# Building a Minibinder Against a Blue Copper Domain

The target is a blue (type 1) copper domain-containing protein from an unclassified member of the Gemmatimonadota.

Target sequence: MRTNQPLVNLAATAEVVIEGIRFWTDTVTISAGQAVKWVNRDNLEHTVTFDARNAARLSGSLPPKGELAIQFDQPGTYAYHCTPHPTMKGVVVVK

Starting binder, 88 residues: DSEEFYDFVEELVKDPEKAKGAKKTLKKNIKKAKDLEGVLYAILEFLMYLIQEEGMKDDFEEYYKALKKVKSEKEMIKKFVELLKKAQ

The predicted pose of the binder on its target:
Amino acid sequence: MRTNQPLVNLAATAEVVIEGIRFWTDTVTISAGQAVKWVNRDNLEHTVTFDARNAARLSGSLPPKGELAIQFDQPGTYAYHCTPHPTMKGVVVVK
Amino acid sequence: DSEEFYDFVEELVKDPEKAKGAKKTLKKNIKKAKDLEGVLYAILEFLMYLIQEEGMKDDFEEYYKALKKVKSEKEMIKKFVELLKKAQ
């Protein structure tokens, strides 16, 4: 599925690559209002699943070779993992 | 030899009950893999378990690059064992 416009709000400020069942890098820092794009280079499904308290509703999935962009409007530290692969962990730090 | 591999893998996990579980999961995931890439993912998931739960040094990128190059399951398992022994 392609992400819908508006064009400005979907431009990723930071990119996290998913390859080898791992997030690269595992920590990314952005400013409030900016977005992170995950790029799945694996040939299997992954998710970006946030802790329920932090931002469960922001969570999304990536099909094989797919992409996902998430905008973060509130400062905070957003820990996440891949649901089917709980060893895959990452953090978005929003200032 | 595959029995030798799983015996070796089991010894890497300190808790005997966790060792049996980790070995069983790895064996199942390799068995159900439909191609070499699936075997790679099974091994990488076990490697991450060792790094996170058994305190192994995080040389994940070294393992990934080396294992991605091999052309058969047998060679991949042999290479993985070689890398694990080098890390001990």

Every structure and every outcome below is computed, not measured, so real experiments could give a different picture of binding.

## Trial 1: M48D

The first mutation replaces Met48, in the binder's helix 3, with aspartate. In the starting design, Met48 rests against the target's Arg22, on a strand, and Thr87, in a loop. The mutation exchanges a flexible, greasy side chain for a short, negatively charged one.

The variant ranks lower than the starting design, which remains the best design so far. The model gives no reliable placement for the changed binder, so its new contacts cannot be read. An acid near Arg22 sounds favorable, but here it probably does not repay the nonpolar contact lost with methionine.

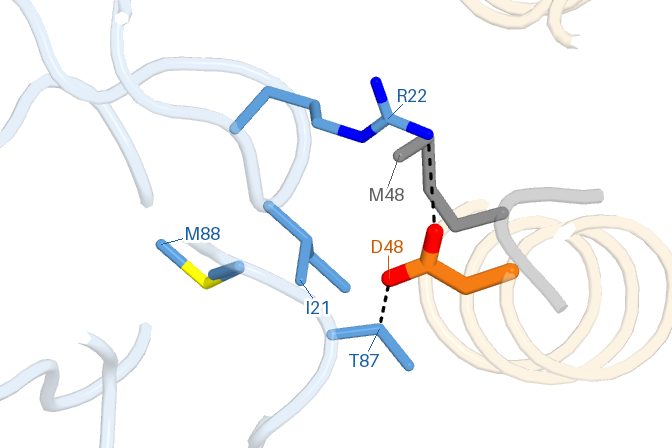
M48D in close-up, with the old side chain in gray, the new one in orange and target residues Ile21, Arg22, Thr87 and Met88 in blue. In every panel, a dashed line is a polar contact in that particular model; a bond that most other predictions lack is treated as absent in the text.

## Trial 2: E45Y, D58E, K68N

Three binder mutations arrive together. Glu45, in helix 3, lies against the target's His85. Asp58, in the loop before helix 4, forms a salt bridge with the target's Arg22. Lys68, in helix 4, only grazes the target's Glu19. They become tyrosine, glutamate and asparagine.

Computed binding goes down by a large margin, and the starting design stays in front. The predicted pose is too uncertain to show which contacts survive. The set swaps an acid for a bulky ring, lengthens another acid and removes a positive charge; any of these could be costly, and the trial cannot separate them.

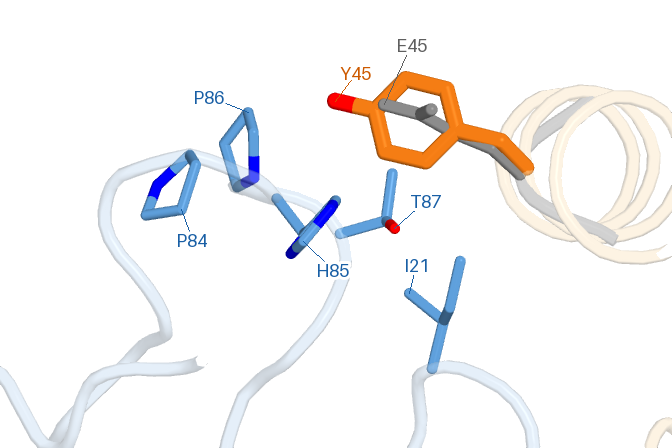
E45Y laid onto the earlier design's pose, near target residues Ile21, Pro84, His85, Pro86 and Thr87.

## Trial 3: Q52E

Gln52 sits in helix 3 of the binder, against the target's Thr87, and its side chain hydrogen-bonds to that residue's backbone. Glutamate is almost the same size but carries a negative charge.

The mutation ranks lower, and glutamine is kept. No dependable pose emerges for the variant. Since size hardly changes, the added charge is the likeliest source of the predicted loss.

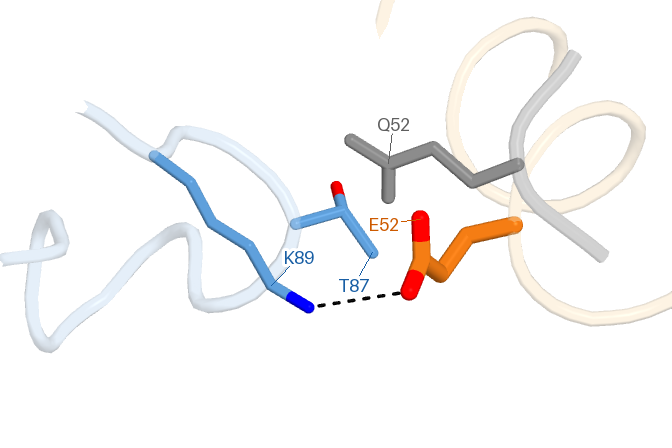
Q52E in close-up, with target residues Thr87 and Lys89.

## Trial 4: L44K

Leu44, in the binder's helix 3, sits against Gly20 in a loop of the target. Lysine puts a longer, positively charged side chain in its place.

The drop is large: the variant ranks far below the best design so far, and Leu44 stays. Its contacts cannot be assigned with confidence. A plausible reason is that Gly20 has no side chain to pair with a charge, so lysine gives up a nonpolar contact for little return.

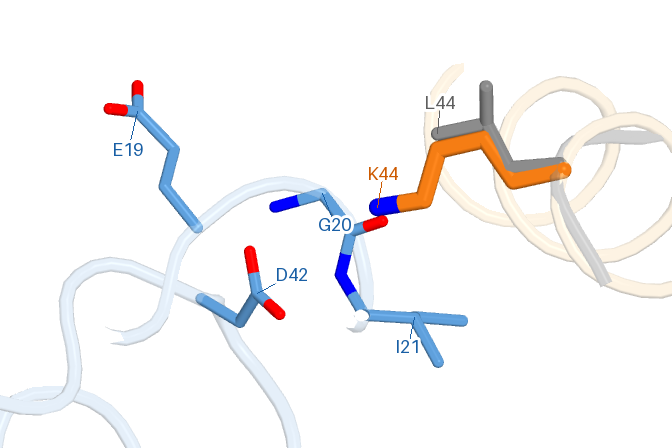
L44K laid onto the earlier design's pose, with target residues Glu19, Gly20, Ile21 and Asp42.

## Trial 5: D58I

This trial returns to Asp58, the loop residue that forms a salt bridge with the target's Arg22. Isoleucine is bulkier, nonpolar and uncharged.

Computed binding goes down, so the aspartate is retained. The variant's pose is unclear, but the chemistry suggests a simple explanation: isoleucine cannot pair with the positive charge of Arg22.

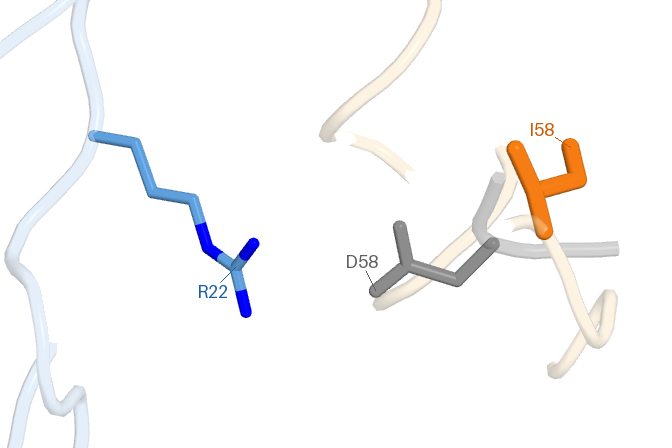
D58I in close-up, beside target residue Arg22.

## Trial 6: D58T

The same binder position now receives threonine. Unlike isoleucine, threonine is polar and close to aspartate in size, but it too lacks a charge. The contact at stake is again the salt bridge to the target's Arg22.

Threonine also ranks lower, and the starting design holds its place. The model offers no trustworthy view of the new contacts. Taken with the isoleucine result, this suggests that polarity alone is not enough at position 58 and that the negative charge matters.

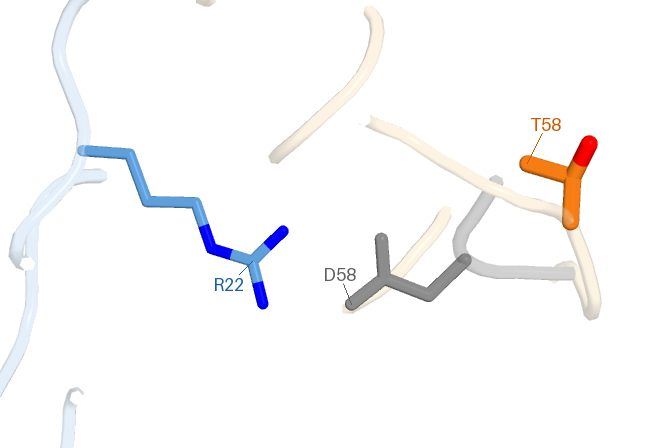
D58T in close-up, beside target residue Arg22.

## Trial 7: E45A, Q52E, F60Q

Two helix 3 residues and one helix 4 residue of the binder change at once. Glu45 lies against the target's His85. Gln52 touches Thr87 and hydrogen-bonds to its backbone. Phe60 covers Gly20, Arg22 and Trp24. Their replacements are alanine, glutamate and glutamine.

The result is level with the best design so far, and the set is not carried forward. Ala45 makes only slight contact with the target's Ile21, His85 and Thr87, while Glu52 still rests against Thr87. Gln60 keeps touching Arg22 and hydrogen-bonds to the backbone of Gly20, and the binder's Leu44 now reaches Ile21. New polar contact may offset lost aromatic surface, but the three effects cannot be untangled.

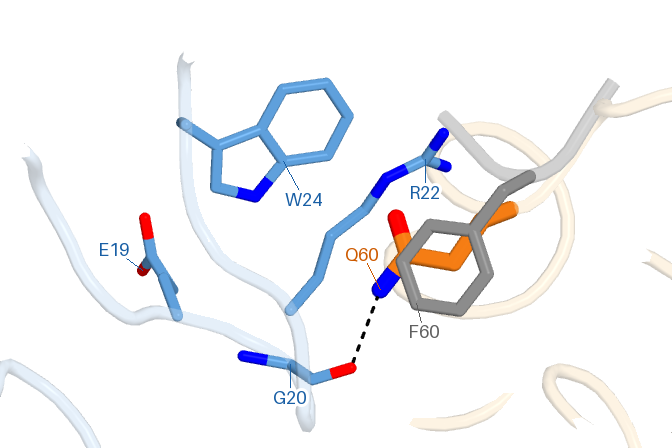
F60Q in close-up, with target residues Glu19, Gly20, Arg22 and Trp24.

## Trial 8: Y64A

Tyr64, in the binder's helix 4, hydrogen-bonds to the target's Glu19 and lies against both Glu19 and Gly20. Alanine removes the ring and its hydroxyl group.

The variant ranks lower, leaving Tyr64 in place. Its pose is not predicted with confidence. The likely cost is double, since alanine can supply neither the hydrogen bond nor the broad contact surface.

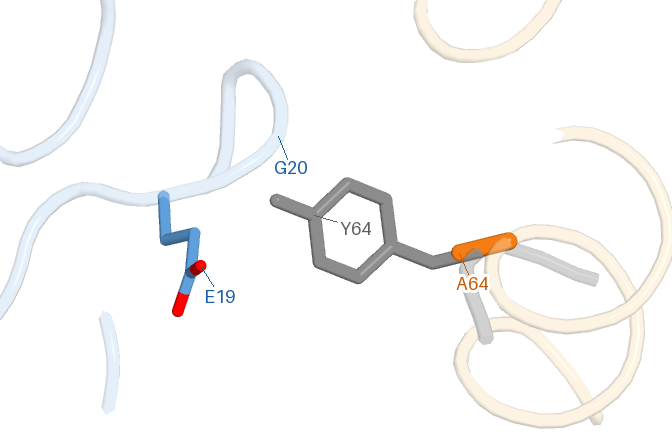
Y64A in close-up, with target residues Glu19 and Gly20.

## Trial 9: E45A, Y49H, K68L

Here Glu45, against the target's His85, becomes alanine. Tyr49, also in helix 3 and only just meeting Thr87, becomes histidine. Lys68, in helix 4 at the fringe of Glu19, becomes leucine.

Computed binding goes down, and none of the three is adopted. There is no firm pose from which to read contacts. Two charged side chains disappear near target residues that could interact with them, which may contribute, but no single mutation can be blamed.

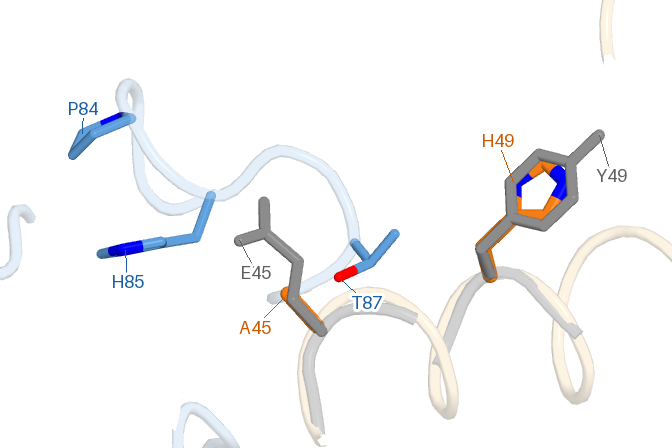
E45A and Y49H in close-up, with target residues Pro84, His85 and Thr87.

## Trial 10: Y49R

Tyr49 is now changed alone. Its contact with the target's Thr87 is slight, and arginine replaces its aromatic ring with a long, positively charged chain.

The variant ranks about even with the best design so far, so tyrosine stays. Arg49 also makes only slight contact with Thr87. A residue so loosely engaged probably has little influence on the predicted interface.

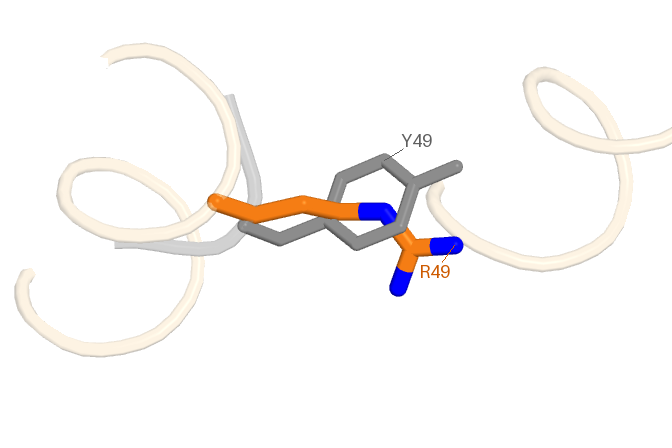
Y49R in close-up, where no target residue is close enough to be drawn.

## Trial 11: Y49M

Methionine, flexible and nonpolar, is the next replacement for the binder's Tyr49, which still meets only the edge of the target's Thr87.

Again the ranking is essentially unchanged, and the starting design is kept. Met49 touches Thr87 as lightly as its predecessor. Ring, charge and greasy chain all give similar predictions, which fits a position at the margin of the interface.

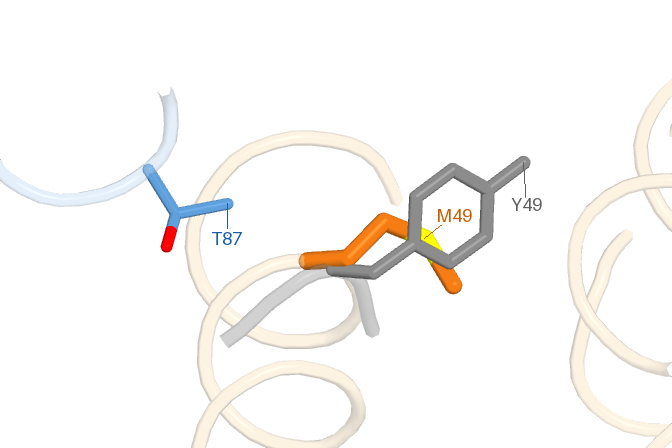
Y49M in close-up, with target residue Thr87.

## Trial 12: Y41H

Tyr41, in the binder's helix 3, is far more engaged. It lies against Ile21, Asp42 and Leu44 in the target's loops, and its side chain hydrogen-bonds to the backbone of Asn43. Histidine keeps an aromatic ring, but a smaller one.

The mutation ranks lower, and Tyr41 is retained. The new contacts cannot be resolved. Histidine is polar and aromatic too, so the smaller reach and surface are the likelier problem.

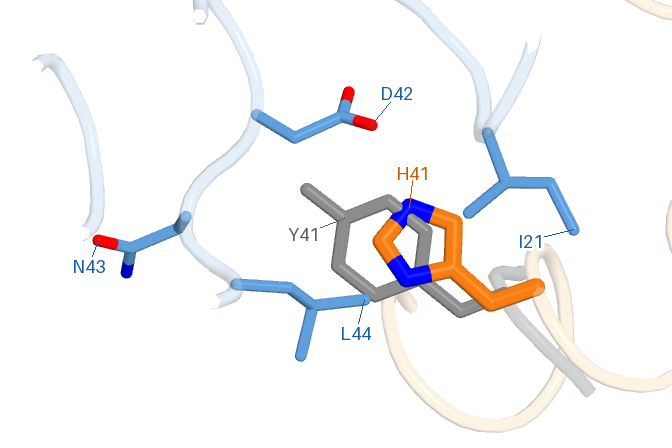
Y41H in close-up, with target residues Ile21, Asp42, Asn43 and Leu44.

## Trial 13: L44Y

Position 44 of the binder is tested again. Leu44 sits against the target's Gly20, and tyrosine brings a much larger, aromatic side chain with a polar end.

Computed binding goes down, though less severely than with lysine, and leucine stays. The pose is again uncertain. Tyrosine may simply be too large here; together with the lysine result, this points toward a compact, nonpolar residue.

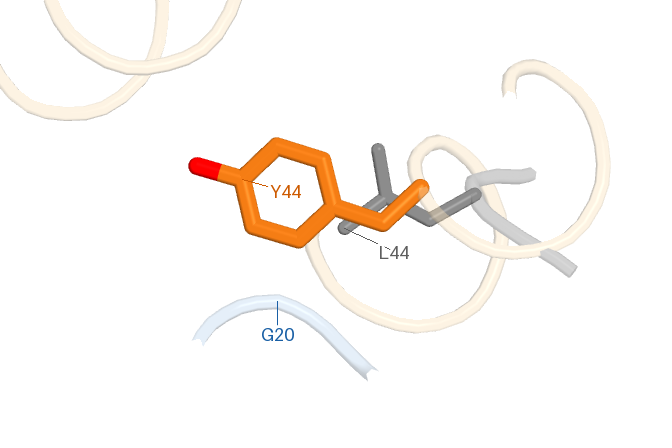
L44Y in close-up, with target residue Gly20.

## Trial 14: E37N

Glu37, in the binder's helix 3, hydrogen-bonds to the target's Asn43. Asparagine can also form hydrogen bonds, but it is shorter and has no charge.

The variant ranks far lower, and Glu37 remains. No confident set of contacts replaces the old one. The shorter side chain may fail to reach Asn43, although the loss of one hydrogen bond does not obviously explain so large a drop.

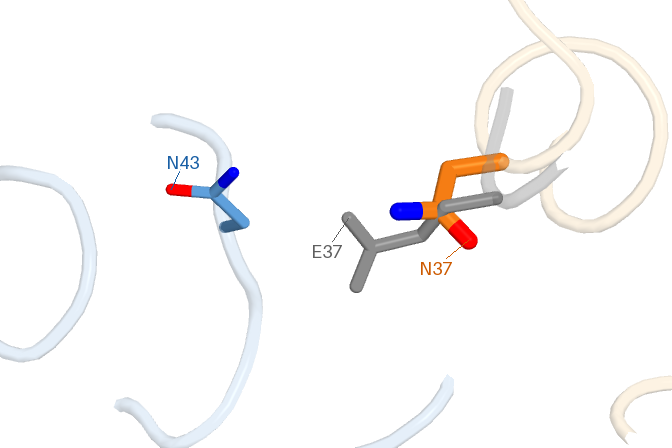
E37N in close-up, with target residue Asn43.

## Trial 15: F60W

Phe60, in the binder's helix 4, covers the target's Gly20, Arg22 and Trp24. Tryptophan keeps the aromatic character and enlarges the ring system.

This variant ranks higher and becomes the best design so far, so Trp60 is carried forward. It rests against Glu19, Gly20 and Arg22, gaining Glu19 while giving up Trp24. The larger aromatic surface is a reasonable explanation for the predicted gain.

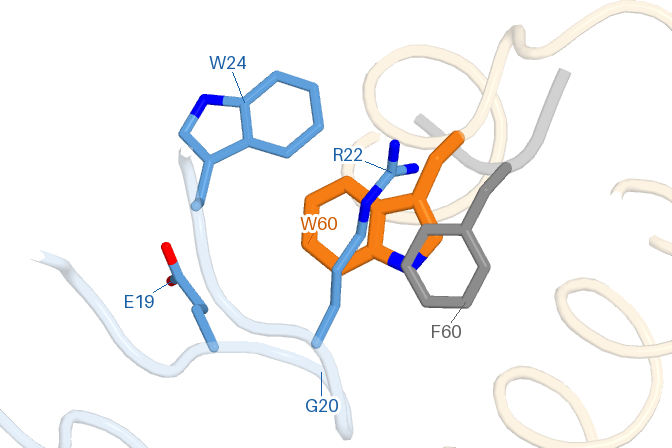
F60W in close-up, with target residues Glu19, Gly20, Arg22 and Trp24.

## Trial 16: M48D

The mutation from the first trial is repeated, now in a binder carrying Trp60. In this design Met48 rests against the target's Arg22 alone. Aspartate again exchanges nonpolar bulk for a negative charge.

This time the variant ranks higher, and Asp48 joins Trp60 in the best design so far. Asp48 touches His85 and Thr87 and hydrogen-bonds to Thr87, including its backbone. Elsewhere, the binder's Glu45 gains a hydrogen bond to His85, Tyr41 reaches Asn43 and Ile51 meets Thr87. In exchange, Gln52 loses its hydrogen bond to the Thr87 backbone, and Trp60 loses contact with Glu19 and Gly20. The new polar contacts probably help, but the contacts do not explain why the residue at position 60 reverses the outcome.

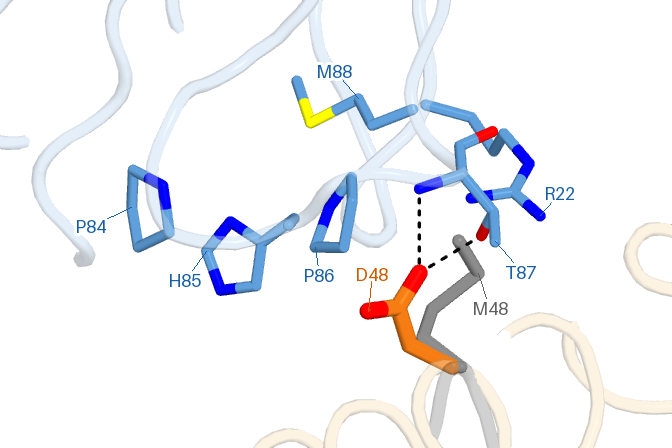
M48D, with the old binder laid onto the new pose, near target residues Arg22, Pro84, His85, Pro86, Thr87 and Met88.

## Trial 17: Q52L, W60H, E61K

Three binder residues change together. Gln52, in helix 3, lies against the target's Pro86 and Thr87. Trp60, in helix 4, touches Ile21 and Arg22 and hydrogen-bonds to the backbone of Gly20. Its neighbor Glu61 lies against Trp24. They become leucine, histidine and lysine.

Computed binding goes up by a large margin, and all three mutations are carried forward. Leu52 keeps Thr87 but not Pro86. His60 retains the bond to the Gly20 backbone and adds one to Arg22. Lys61 covers Arg22 and Trp24 and hydrogen-bonds to the backbone of Phe23. Asp48 now forms a salt bridge with Arg22, keeping one hydrogen bond to Thr87 while losing other contacts there and at His85. Glu45 gains Ile21, and Tyr64 gains Trp24. The richer polar network is a likely contributor, but credit belongs to the set.

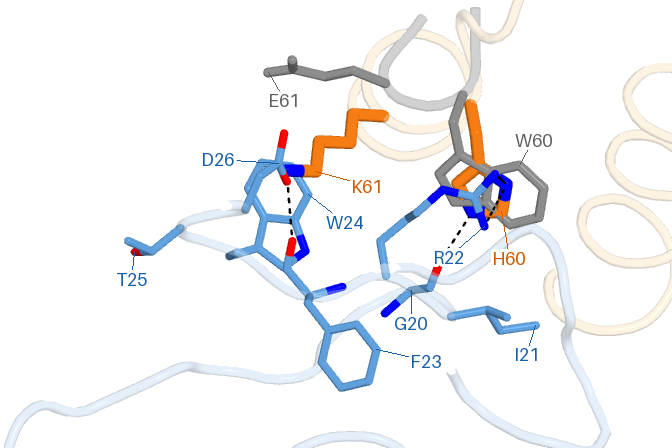
W60H and E61K in close-up, with target residues Gly20, Ile21, Arg22, Phe23, Trp24, Thr25 and Asp26.

## Trial 18: H60I

One of those new residues is now changed alone. His60 hydrogen-bonds to the target's Arg22 and to the backbone of Gly20, and also lies against Arg22. Isoleucine is nonpolar and has no ring.

The variant ranks far lower, so His60 stays. Ile60 still touches Arg22, and Leu44, Asp48 and Ile51 gain contacts with Ile21 or Thr87, yet these do not compensate. The likely reason is that isoleucine's side chain cannot form either hydrogen bond.

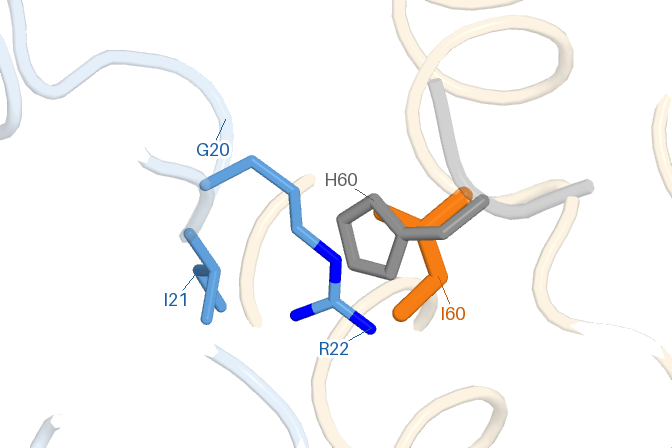
H60I in close-up, with target residues Gly20, Ile21 and Arg22.

## Trial 19: Y41Q, D48T, I51V

The last set lies entirely in the binder's helix 3. Tyr41 lies against Ile21, Asp42, Asn43 and Leu44 of the target and hydrogen-bonds to the Asn43 backbone. Asp48 forms a salt bridge with Arg22 and a hydrogen bond to Thr87. Ile51 only brushes those last two residues. The replacements are glutamine, threonine and valine.

Computed binding falls sharply, and the set is not adopted. No reliable pose is available. Losing an aromatic ring and a negative charge from well-connected positions probably hurts, but the trial does not divide the blame.

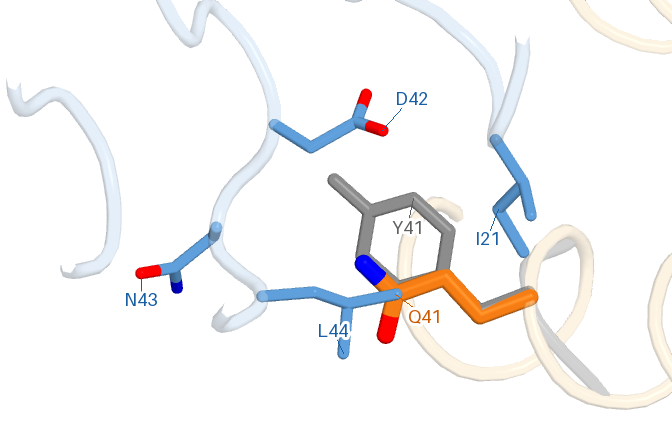
Y41Q laid onto the earlier design's pose, with target residues Ile21, Asp42, Asn43 and Leu44.

## The Best Design

The overall best is the design from trial 17, which ranks far above the starting design. It carries M48D, Q52L, F60H (reached through tryptophan) and E61K.

Final binder: DSEEFYDFVEELVKDPEKAKGAKKTLKKNIKKAKDLEGVLYAILEFLDYLILEEGMKDDHKEYYKALKKVKSEKEMIKKFVELLKKAQ

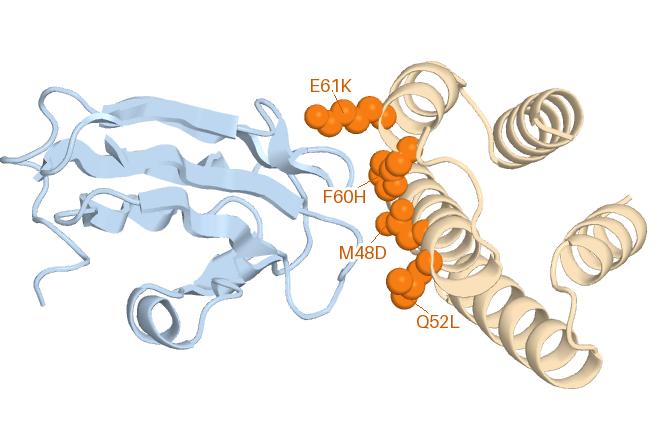
The whole final complex, with the target in pale blue, the binder in pale orange and the side chains that differ from the start as orange spheres.

## What This Target Wants from a Binder

The predictions favor a binder that answers the target's Arg22 with negative charge. Asp58 is the clearest case, since both uncharged replacements rank lower. Asp48 also pairs with Arg22 in the final design, but its value depends on context: the same mutation ranks lower beside Phe60 and higher beside Trp60.

Around Gly20 and the neighboring loops, shape matters. Position 44 favors compact, nonpolar leucine over lysine or tyrosine. Position 41 favors tyrosine, which combines a broad ring with a hydrogen bond to the Asn43 backbone; histidine ranks lower, and glutamine appears only in a losing set. Tyr64 likewise offers both a ring and a hydrogen bond to Glu19, and alanine is a poor substitute.

Position 60 has more than one workable answer. Tryptophan improves on phenylalanine, and histidine, introduced with two other mutations, suits the final design, where isoleucine is strongly disfavored. Lys61 adds contacts with Trp24 and the Phe23 backbone, but its separate contribution is untested.

Near Thr87, glutamate at position 52 ranks lower alone and level within a set, while leucine belongs to the winning set. Glu45 and Lys68 face His85 and Glu19 with suitable charges, though their replacements are tried only in combinations. Glu37 is best left alone on present evidence, even though its early contact with Asn43 is absent from the final interface. Position 49 tolerates arginine and methionine, so it offers little leverage.

Overall, the predictions favor acids facing Arg22, tyrosines at 41 and 64, and a small greasy contact at Gly20. They warn against stripping charge from position 58, placing charge or bulk at position 44, and assuming that a mutation will behave the same way once its neighbors change.